# Designing a minibinder against a Streptomyces SMI1/KNR4 family protein

The target is an SMI1/KNR4 family protein from Streptomyces: MSEQDQVEVAFDRVGAWLRKHAPMSYQALGAPASEAEIAATEAGMHVAFPGELRALLGLHNGTEWCEVEGDEEGELNPAAFLPHGALYSLEQMRQAHTLYANPGPGIGDAALRTRVPWAGDDDGFYGLYVDTEGGQVGRFSNPPEFWPLPYGTITGYLTAVADCLESGHGPFAEDPHKVPGLAAGCLLWERPGGTAPASVEWVPVR

The starting design is a 75-residue minibinder: VSSDERSFRFFVSKIEQLIEKLRSSSGSPSSPRRVKKLKRRLRASLRRLRRRYPGSDNRPELEDLARRVERALER

Backbone model:
Amino acid sequence: MSEQDQVEVAFDRVGAWLRKHAPMSYQALGAPASEAEIAATEAGMHVAFPGELRALLGLHNGTEWCEVEGDEEGELNPAAFLPHGALYSLEQMRQAHTLYANPGPGIGDAALRTRVPWAGDDDGFYGLYVDTEGGQVGRFSNPPEFWPLPYGTITGYLTAVADCLESGHGPFAEDPHKVPGLAAGCLLWERPGGTAPASVEWVPVR
Amino acid sequence: VSSDERSFRFFVSKIEQLIEKLRSSSGSPSSPRRVKKLKRRLRASLRRLRRRYPGSDNRPELEDLARRVERALER
């Protein structure tokens, strides 16, 4: 099975779970990116995306916030259904990557360029990168700092998410130390003992 | 300037940018959805700052920023 097929299988497991249990989060999935859109973004960022990232974008060009019935204050983000945030669109990837402009000591230009953000918060404060050299997934924060994650590639990360959702067990114990739950049709990951939005009831996945 | 202070200033600057985007969008006929999205981003960003710098809850700058965020959300 190709790397592209493996990413698609892993994401289909997450998508199937969302469709069944978190329909507002499922609804947040964007339309596929075209090959032309992907290529234009690669050119503008001066990188070649790993094949797994291209495959994921071919399924969905990120996610979109949408209004949630029963969330009158707009506190929920149905798109943020991963432990580390929402899948980025091509535009969000480029914008978050641009924020790497003021790195801490010891981070060279090559590391800034080759670590492509592919999921995170709306404003690029933190999220997930994939390294174009070898496909390793890690987390980033801005100003830029990087930490590899123990899930391997995008396939490995998405497989871990699917396993967690389907079993109802195990937070992401190492990072971000969160457990999955449901609030108003959205999948929302919370820290043990954390505070879910006060306007809606959050129920852990069991 | 420490790495921690540099990170704090980055968050403050981004939150101030969101406040300005919300202010400039207020009164615009085009985008109640955009205003609601900006408000959510603003609340989430402040919450993240407080979580990232828990000892900073007593910083005058964070308290002042929280009041400015609250005023912007009331718009």

All structures and outcomes here are computed, so "better" and "worse" describe a predicted interface that no experiment has tested.

## Around the target's F125 and Y126

Trial 1 makes S3R+R33K+K37Y+R48L, and the modelled interface improves, so this design becomes the incumbent, the base for further mutations. On binder helix 1, R3 forms a salt bridge with target E145, which serine only grazed. On helix 2, K33 and Y37 both stay against target W65, with K33 exchanging a backbone hydrogen bond there for contact with target E67. Binder L48 gives up arginine's salt bridge to target D121 and hydrogen bond to Y126, but lies against both and adds F125. Leucine plausibly suits these aromatic rings, though no single mutation can take the credit.

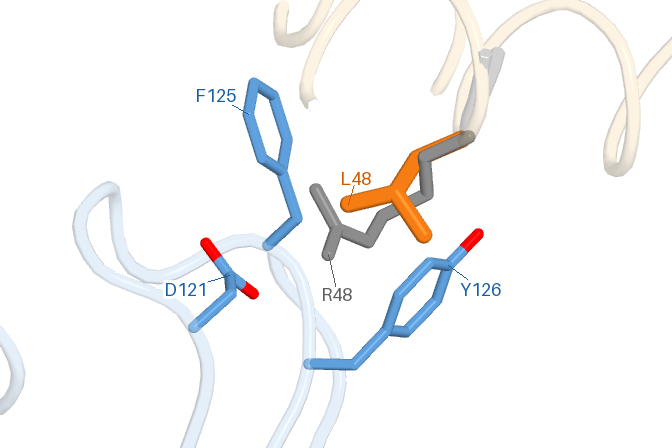
R48L beside target D121, F125 and Y126, with the old side chain in gray, the new one in orange and target residues in blue. In every panel, a dashed line is a polar contact in that particular model; only those that persist from model to model count as bonds in the text.

Trial 2, F11P in helix 1, is strongly disfavored by the calculation. The binder's phenylalanine touches target F125 and Y126, whereas proline reaches only F125. Proline also lacks the amide hydrogen that holds a helix together, so it may disturb the backbone as well.

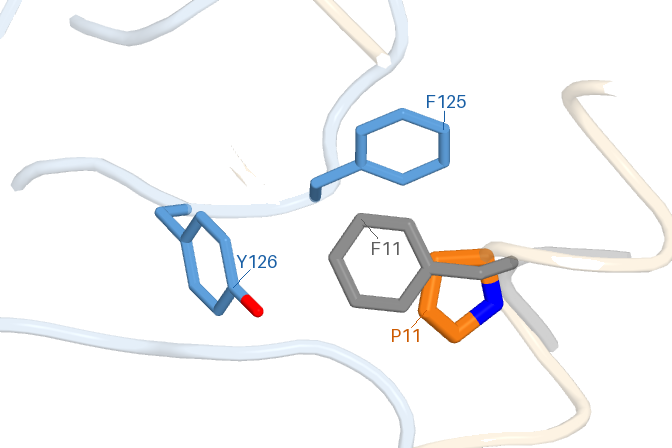
F11P with target F125 and Y126.

Trial 3 combines R6V+Y37L+L48Y+R51K and is predicted to be harmless but no help, so the incumbent stays. On helix 1, V6 rests against target N102 where arginine hydrogen-bonded to its backbone. On helix 2, L37 keeps target W65, Y48 keeps target F125 and Y126 but not D121, and K51 no longer sits near the like charge of target R191. Positions 37 and 48 appear to accept either leucine or tyrosine, unless gains and losses are cancelling.

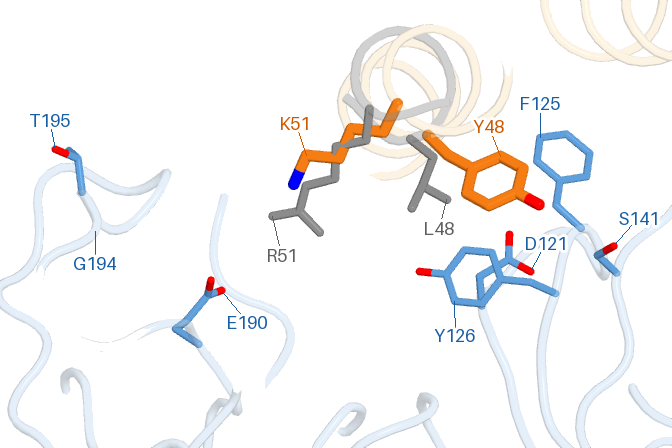
L48Y and R51K, with target residues including D121, F125, Y126 and E190.

In trial 4, R52Y on helix 2 is predicted to bind worse. The tyrosine settles against target Y126, which arginine hardly reached, and binder R43 gains contact with target E73. These added contacts do not explain the loss.

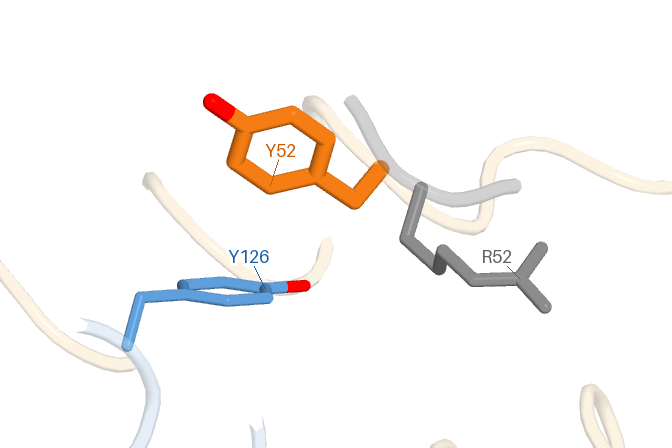
R52Y next to target Y126.

Trial 5 tries F10M on helix 1, and the prediction is essentially unchanged. The binder's ring spans target L99, F125, N142 and P143, while methionine retains only L99. The binder shifts, bringing its F11 onto target L99 and D123 and its S7 onto target P143, while its R3 and R6 lose their bonds to target E145 and N102. The neighbours may be compensating for the missing ring. The incumbent keeps F10.

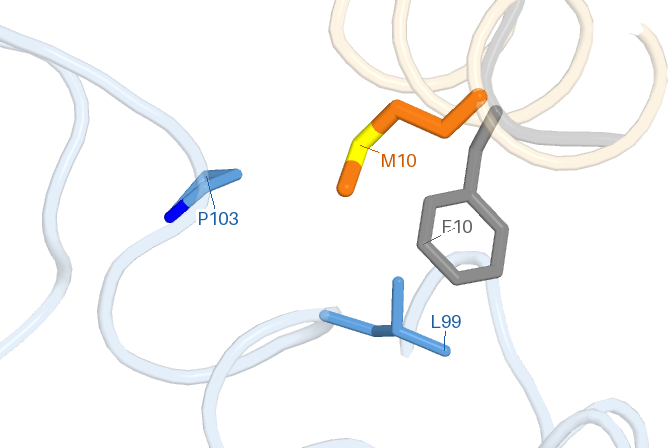
F10M with target L99 and P103, the old binder superimposed on the new pose.

## Helix 2 arginines facing the target's loops

Trial 6 reverses a charge with R51E, for no predicted gain or loss. Binder R51 sits close to target R191, so removing that repulsion might seem useful, but glutamate finds no lasting partner. The pose also moves, separating binder R3 from target E145 and binder F10 from target F125, which may offset any relief. The mutation is not kept.

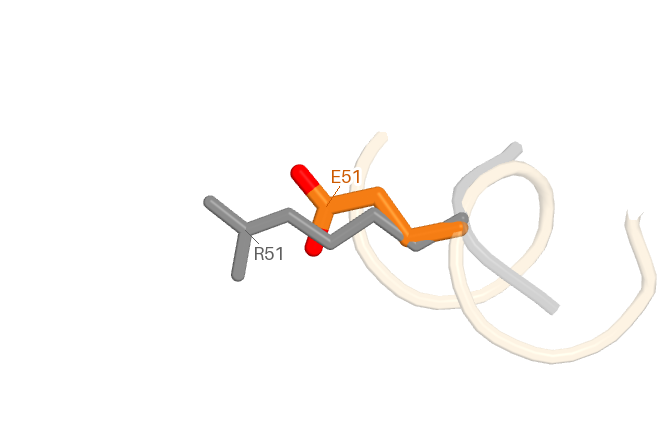
R51E, with the old binder overlaid on the new pose and no target residue near enough to draw.

R43N, in trial 7, is predicted to be harmless and leaves the incumbent in place. Arginine's hydrogen bond to the backbone of target E73 disappears, and the shorter asparagine makes no stable contact. As the binder shifts, its F11 picks up target L99, G124 and N142. The bond to E73 seems dispensable.

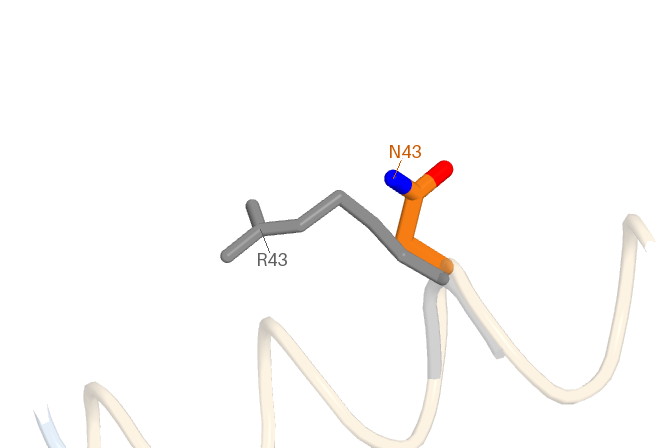
R43N, with the old binder overlaid on the new pose and no target residue within drawing range.

## The target loop from W65 to N77

Trial 8 makes R6E+K14Q+S25A+R40M, and the modelled interface deteriorates sharply. On helix 2, R40 lay along target W65, G74, E75 and N77 and formed a salt bridge with D122; in the shifted pose, methionine touches only E75. On helix 1, E6 loses the hydrogen bond to target N102, Q14 trades target D123 for L99, and position 25 stays out of contact. The binder sheds considerable positive charge against an acidic surface, a possible cause that cannot be pinned on one mutation.

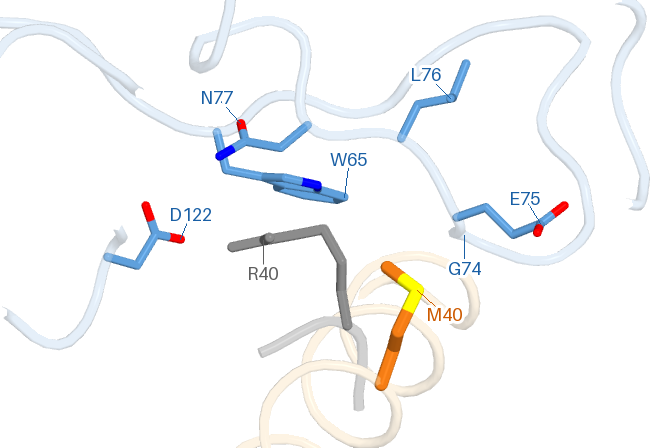
R40M among target W65, G74, E75, L76, N77 and D122.

Trial 9, S7V+F10H+K36I+R40Q, brings a large predicted loss. The variant cannot be placed reliably, so only the old contacts can be described. Binder S7 merely brushed the target, but F10 covered the patch around target L99 and F125, and binder K36 and R40 formed salt bridges with target E67 and D122, respectively. A more polar ring and the loss of both charges may weaken the two helices' hold at once.

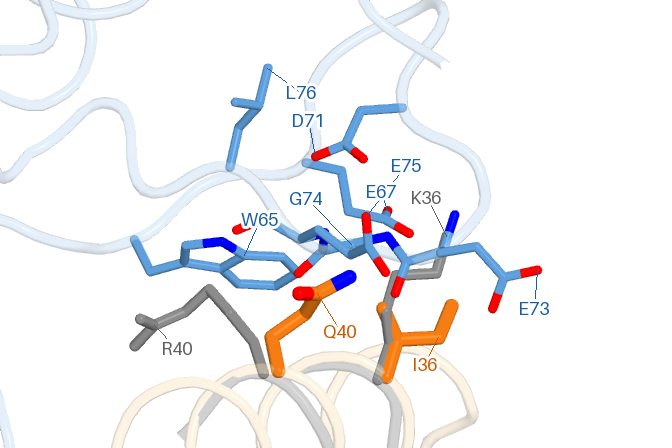
R40Q and K36I laid onto the earlier design's pose, near target residues including W65, E67, G74 and E75.

The calculation strongly disfavors trial 10's R3E+F10D+K33N+R40H. No dependable binding geometry emerges. In the incumbent's pose, binder E3 would face target E145, like charge against like, and D10 would put a carboxylate on a largely nonpolar patch. The other mutations remove long, basic side chains from beside target W65. Any of these could contribute.

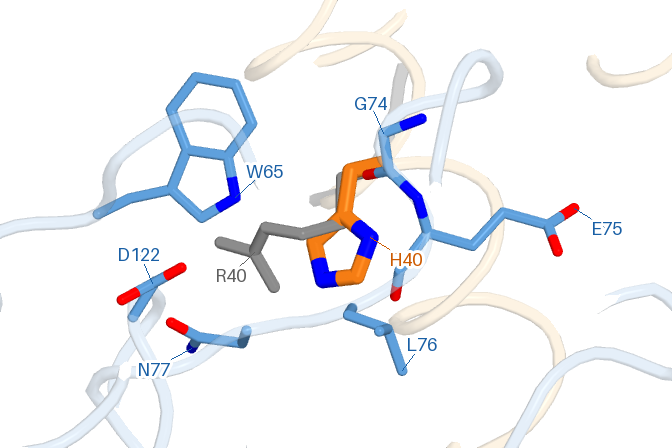
R40H laid onto the earlier design's pose, with target W65, G74, E75, L76, N77 and D122.

With K33I alone, trial 11 comes out level in the calculation, and the incumbent stands. Isoleucine keeps the contact with target W65 and lets go of E67, while binder Y37 gains contact with target D122. This suggests that position 33 does not need its charge.

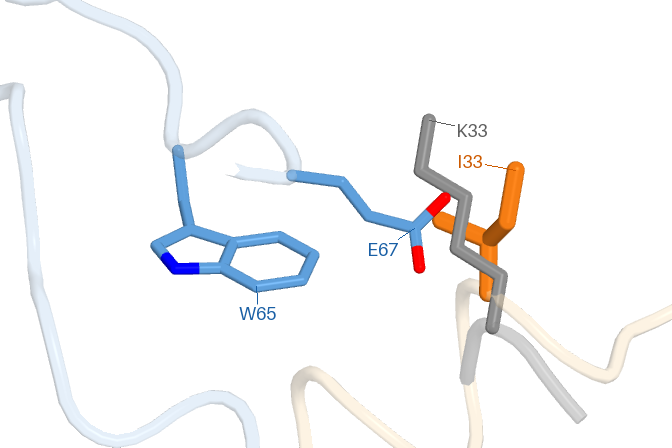
K33I beside target W65 and E67.

Trial 12, R6Q+P32S+R40S+S45G, is predicted to bind far worse. None of the new residues holds on to the target: Q6 loses target N102, S40 loses the W65 loop and D122, and G45 loses target F125, while position 32 had no partner to begin with. The binder slides, and its F10 also leaves target F125. Lost packing is a likely cause, and glycine may additionally loosen helix 2.

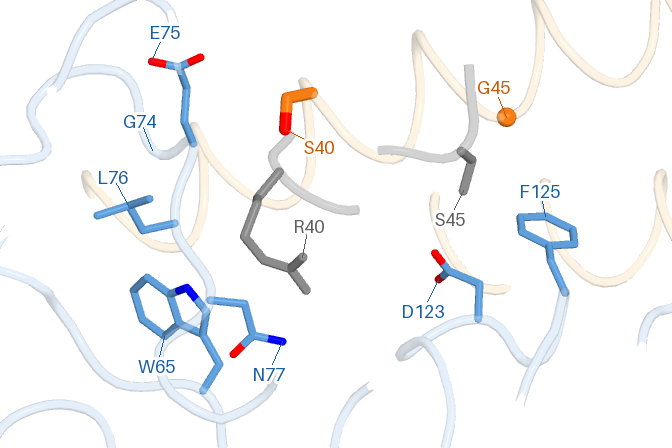
R40S and S45G, with target residues including W65, N77, D123 and F125.

## The target's acidic pair, D122 and D123

Trial 13 makes F11M+K14W+R41Y+R43H and is predicted to be very harmful. The calculation finds no convincing placement for it. In the incumbent, binder F11 and K14 both touch target F125, binder K14 and R41 meet target D123, and binder R43 bonds to the backbone of target E73. Bulky neutral rings at 14 and 41 probably suit the aspartate poorly, although the four effects cannot be separated.

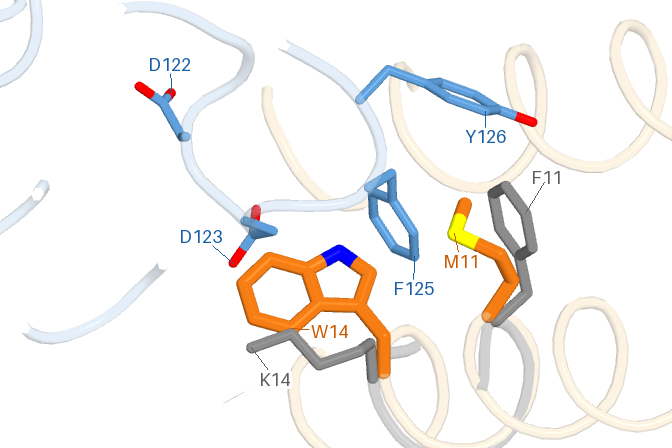
K14W and F11M laid onto the earlier design's pose, with target D122, D123, F125 and Y126.

Trial 14 changes only R41N, on helix 2, and the result is a large predicted loss. The arginine lies against target D122 and forms a salt bridge with D123; with asparagine, the binder has no reliable pose at all. Asparagine is polar but short and neutral, so reach, positive charge or both appear essential here.

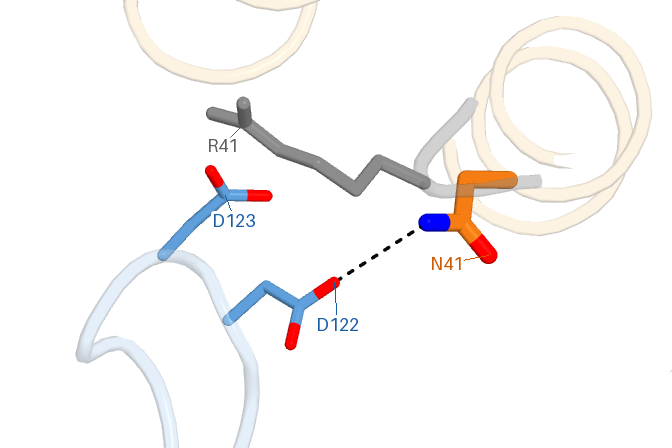
R41N with target D122 and D123.

Trial 15 changes only K14R, on helix 1, and is favored by the calculation, becoming the new incumbent. Lysine simply rested against target D123 and F125. Arginine keeps F125, adds target L99, and engages D123 through both a salt bridge and a backbone hydrogen bond. Since the charge is the same, the gain probably comes from the longer side chain and its flat guanidinium group, which can donate hydrogen bonds in several directions.

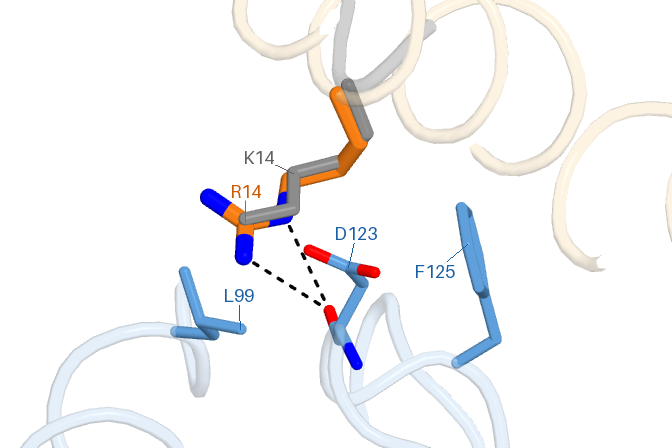
K14R with target L99, D123 and F125.

In trial 16, R40M+A44L+S45A+P54K is predicted to bind better and takes over as the incumbent. Binder M40 gives up the salt bridge to target D122 and contact with G74 and E75, but stays on W65 and N77. Further along helix 2, L44 just reaches target D121 and A45 keeps serine's contact with target F125; K54, in a binder loop, has no steady partner. Elsewhere, binder F10 gains target G124 and binder R43 bonds to the backbone of target G74.

Methionine suits a tryptophan surface and alanine favors a helix, but neither effect is isolated. R40M also appeared in trial 8, so that predicted loss evidently does not mean position 40 requires arginine.

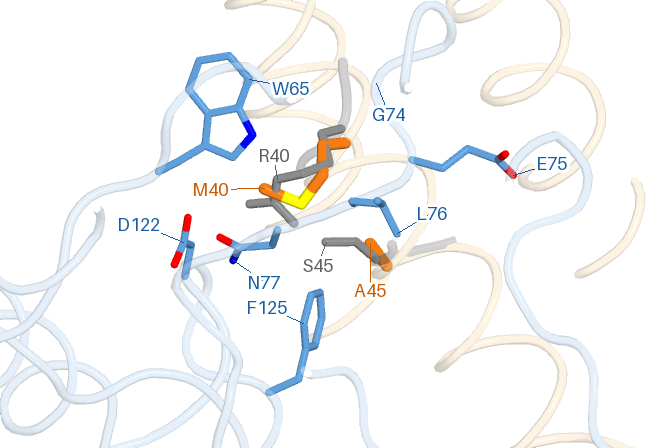
R40M and S45A, with target residues including W65, N77, D122 and F125.

## The target surface from L99 to I107

Trial 17 makes F11M+K36Y+Y37L+R41F, and the modelled interface deteriorates badly. Binder M11 still touches target F125, but the salt bridges from K36 to target E67 and from R41 to target D123 are gone, as is Y37's hydrogen bond to target D122. The binder docks differently, with Y36 on target I107, L37 on target P103, I107 and P144, and F41 in the patch that binder F10 had occupied. The more hydrophobic helix 2 seems to have lost the polar contacts that oriented it.

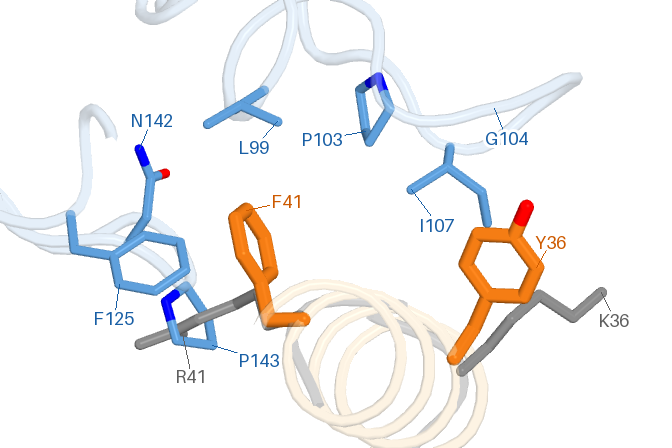
R41F and K36Y near target residues including L99, I107, F125 and P143, the old binder superimposed on the new pose.

Trial 18, R6E on helix 1, is predicted to bind much worse, and the incumbent is retained. Arginine donated a hydrogen bond to the backbone of target N102, which glutamate's carboxylate cannot do; the new side chain only skims target P103, P105 and I107. The binder shifts, its R3 losing the salt bridge to target E145 and its K36 leaving target W65. Because valine was tolerated here within trial 3, the trouble may be the negative charge or the loss of N102 contact, more than the absence of arginine itself.

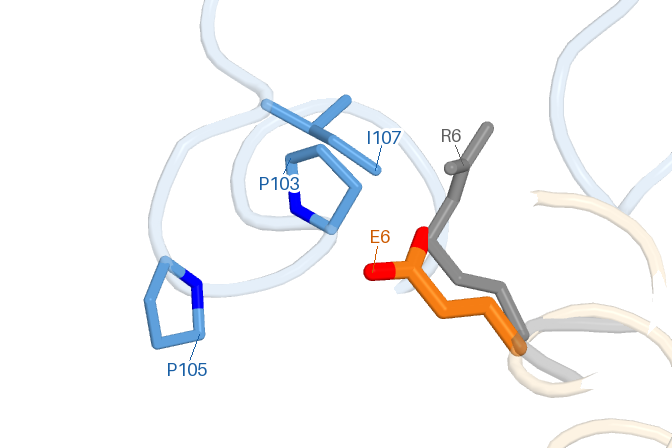
R6E with target P103, P105 and I107, the old binder superimposed on the new pose.

## The interface as a whole

The best design is the incumbent from trial 16, which carries S3R+K14R+R33K+K37Y+R40M+A44L+S45A+R48L+P54K. It is predicted to bind far better than the start, and its interface is modelled with confidence.

Its sequence is: VSRDERSFRFFVSRIEQLIEKLRSSSGSPSSPKRVKYLKMRLRLALRLLRRRYKGSDNRPELEDLARRVERALER

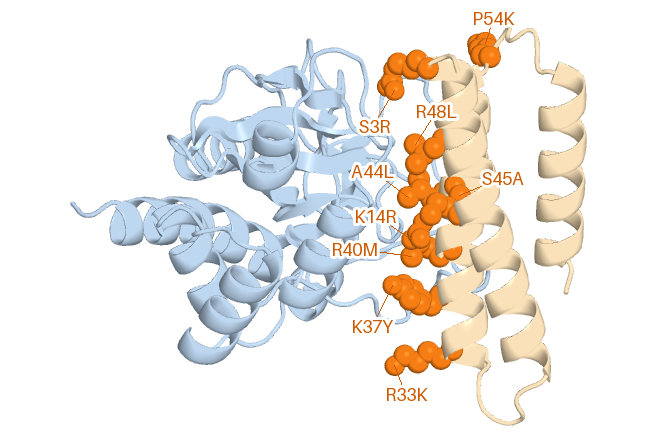
The final complex, with the target in pale blue, the binder in pale orange and side chains that differ from the start as orange spheres.

Above all, the predictions favor arginines at binder positions 14 and 41, meeting target D123 from both helices. Single mutations support each. Beside them, the favored design covers the target's L99, F125 and Y126 surface with nonpolar side chains: F10, F11, A45 and L48, with methionine tolerated at 10. Against target W65 it sets K33, K36, Y37 and M40, long or aromatic side chains that can lie along the ring, and neither 33 nor 40 has to be charged. Binder R3 and R6 add polar links to target E145 and N102, while positions 43 and 51 are more forgiving.

The predictions argue against a neutral replacement for R41, an acid at 6, proline at 11 and tyrosine at 52. They also warn against stripping several positive charges from the binding face at once, since new hydrophobic contacts do not appear to make up for them on this acidic target.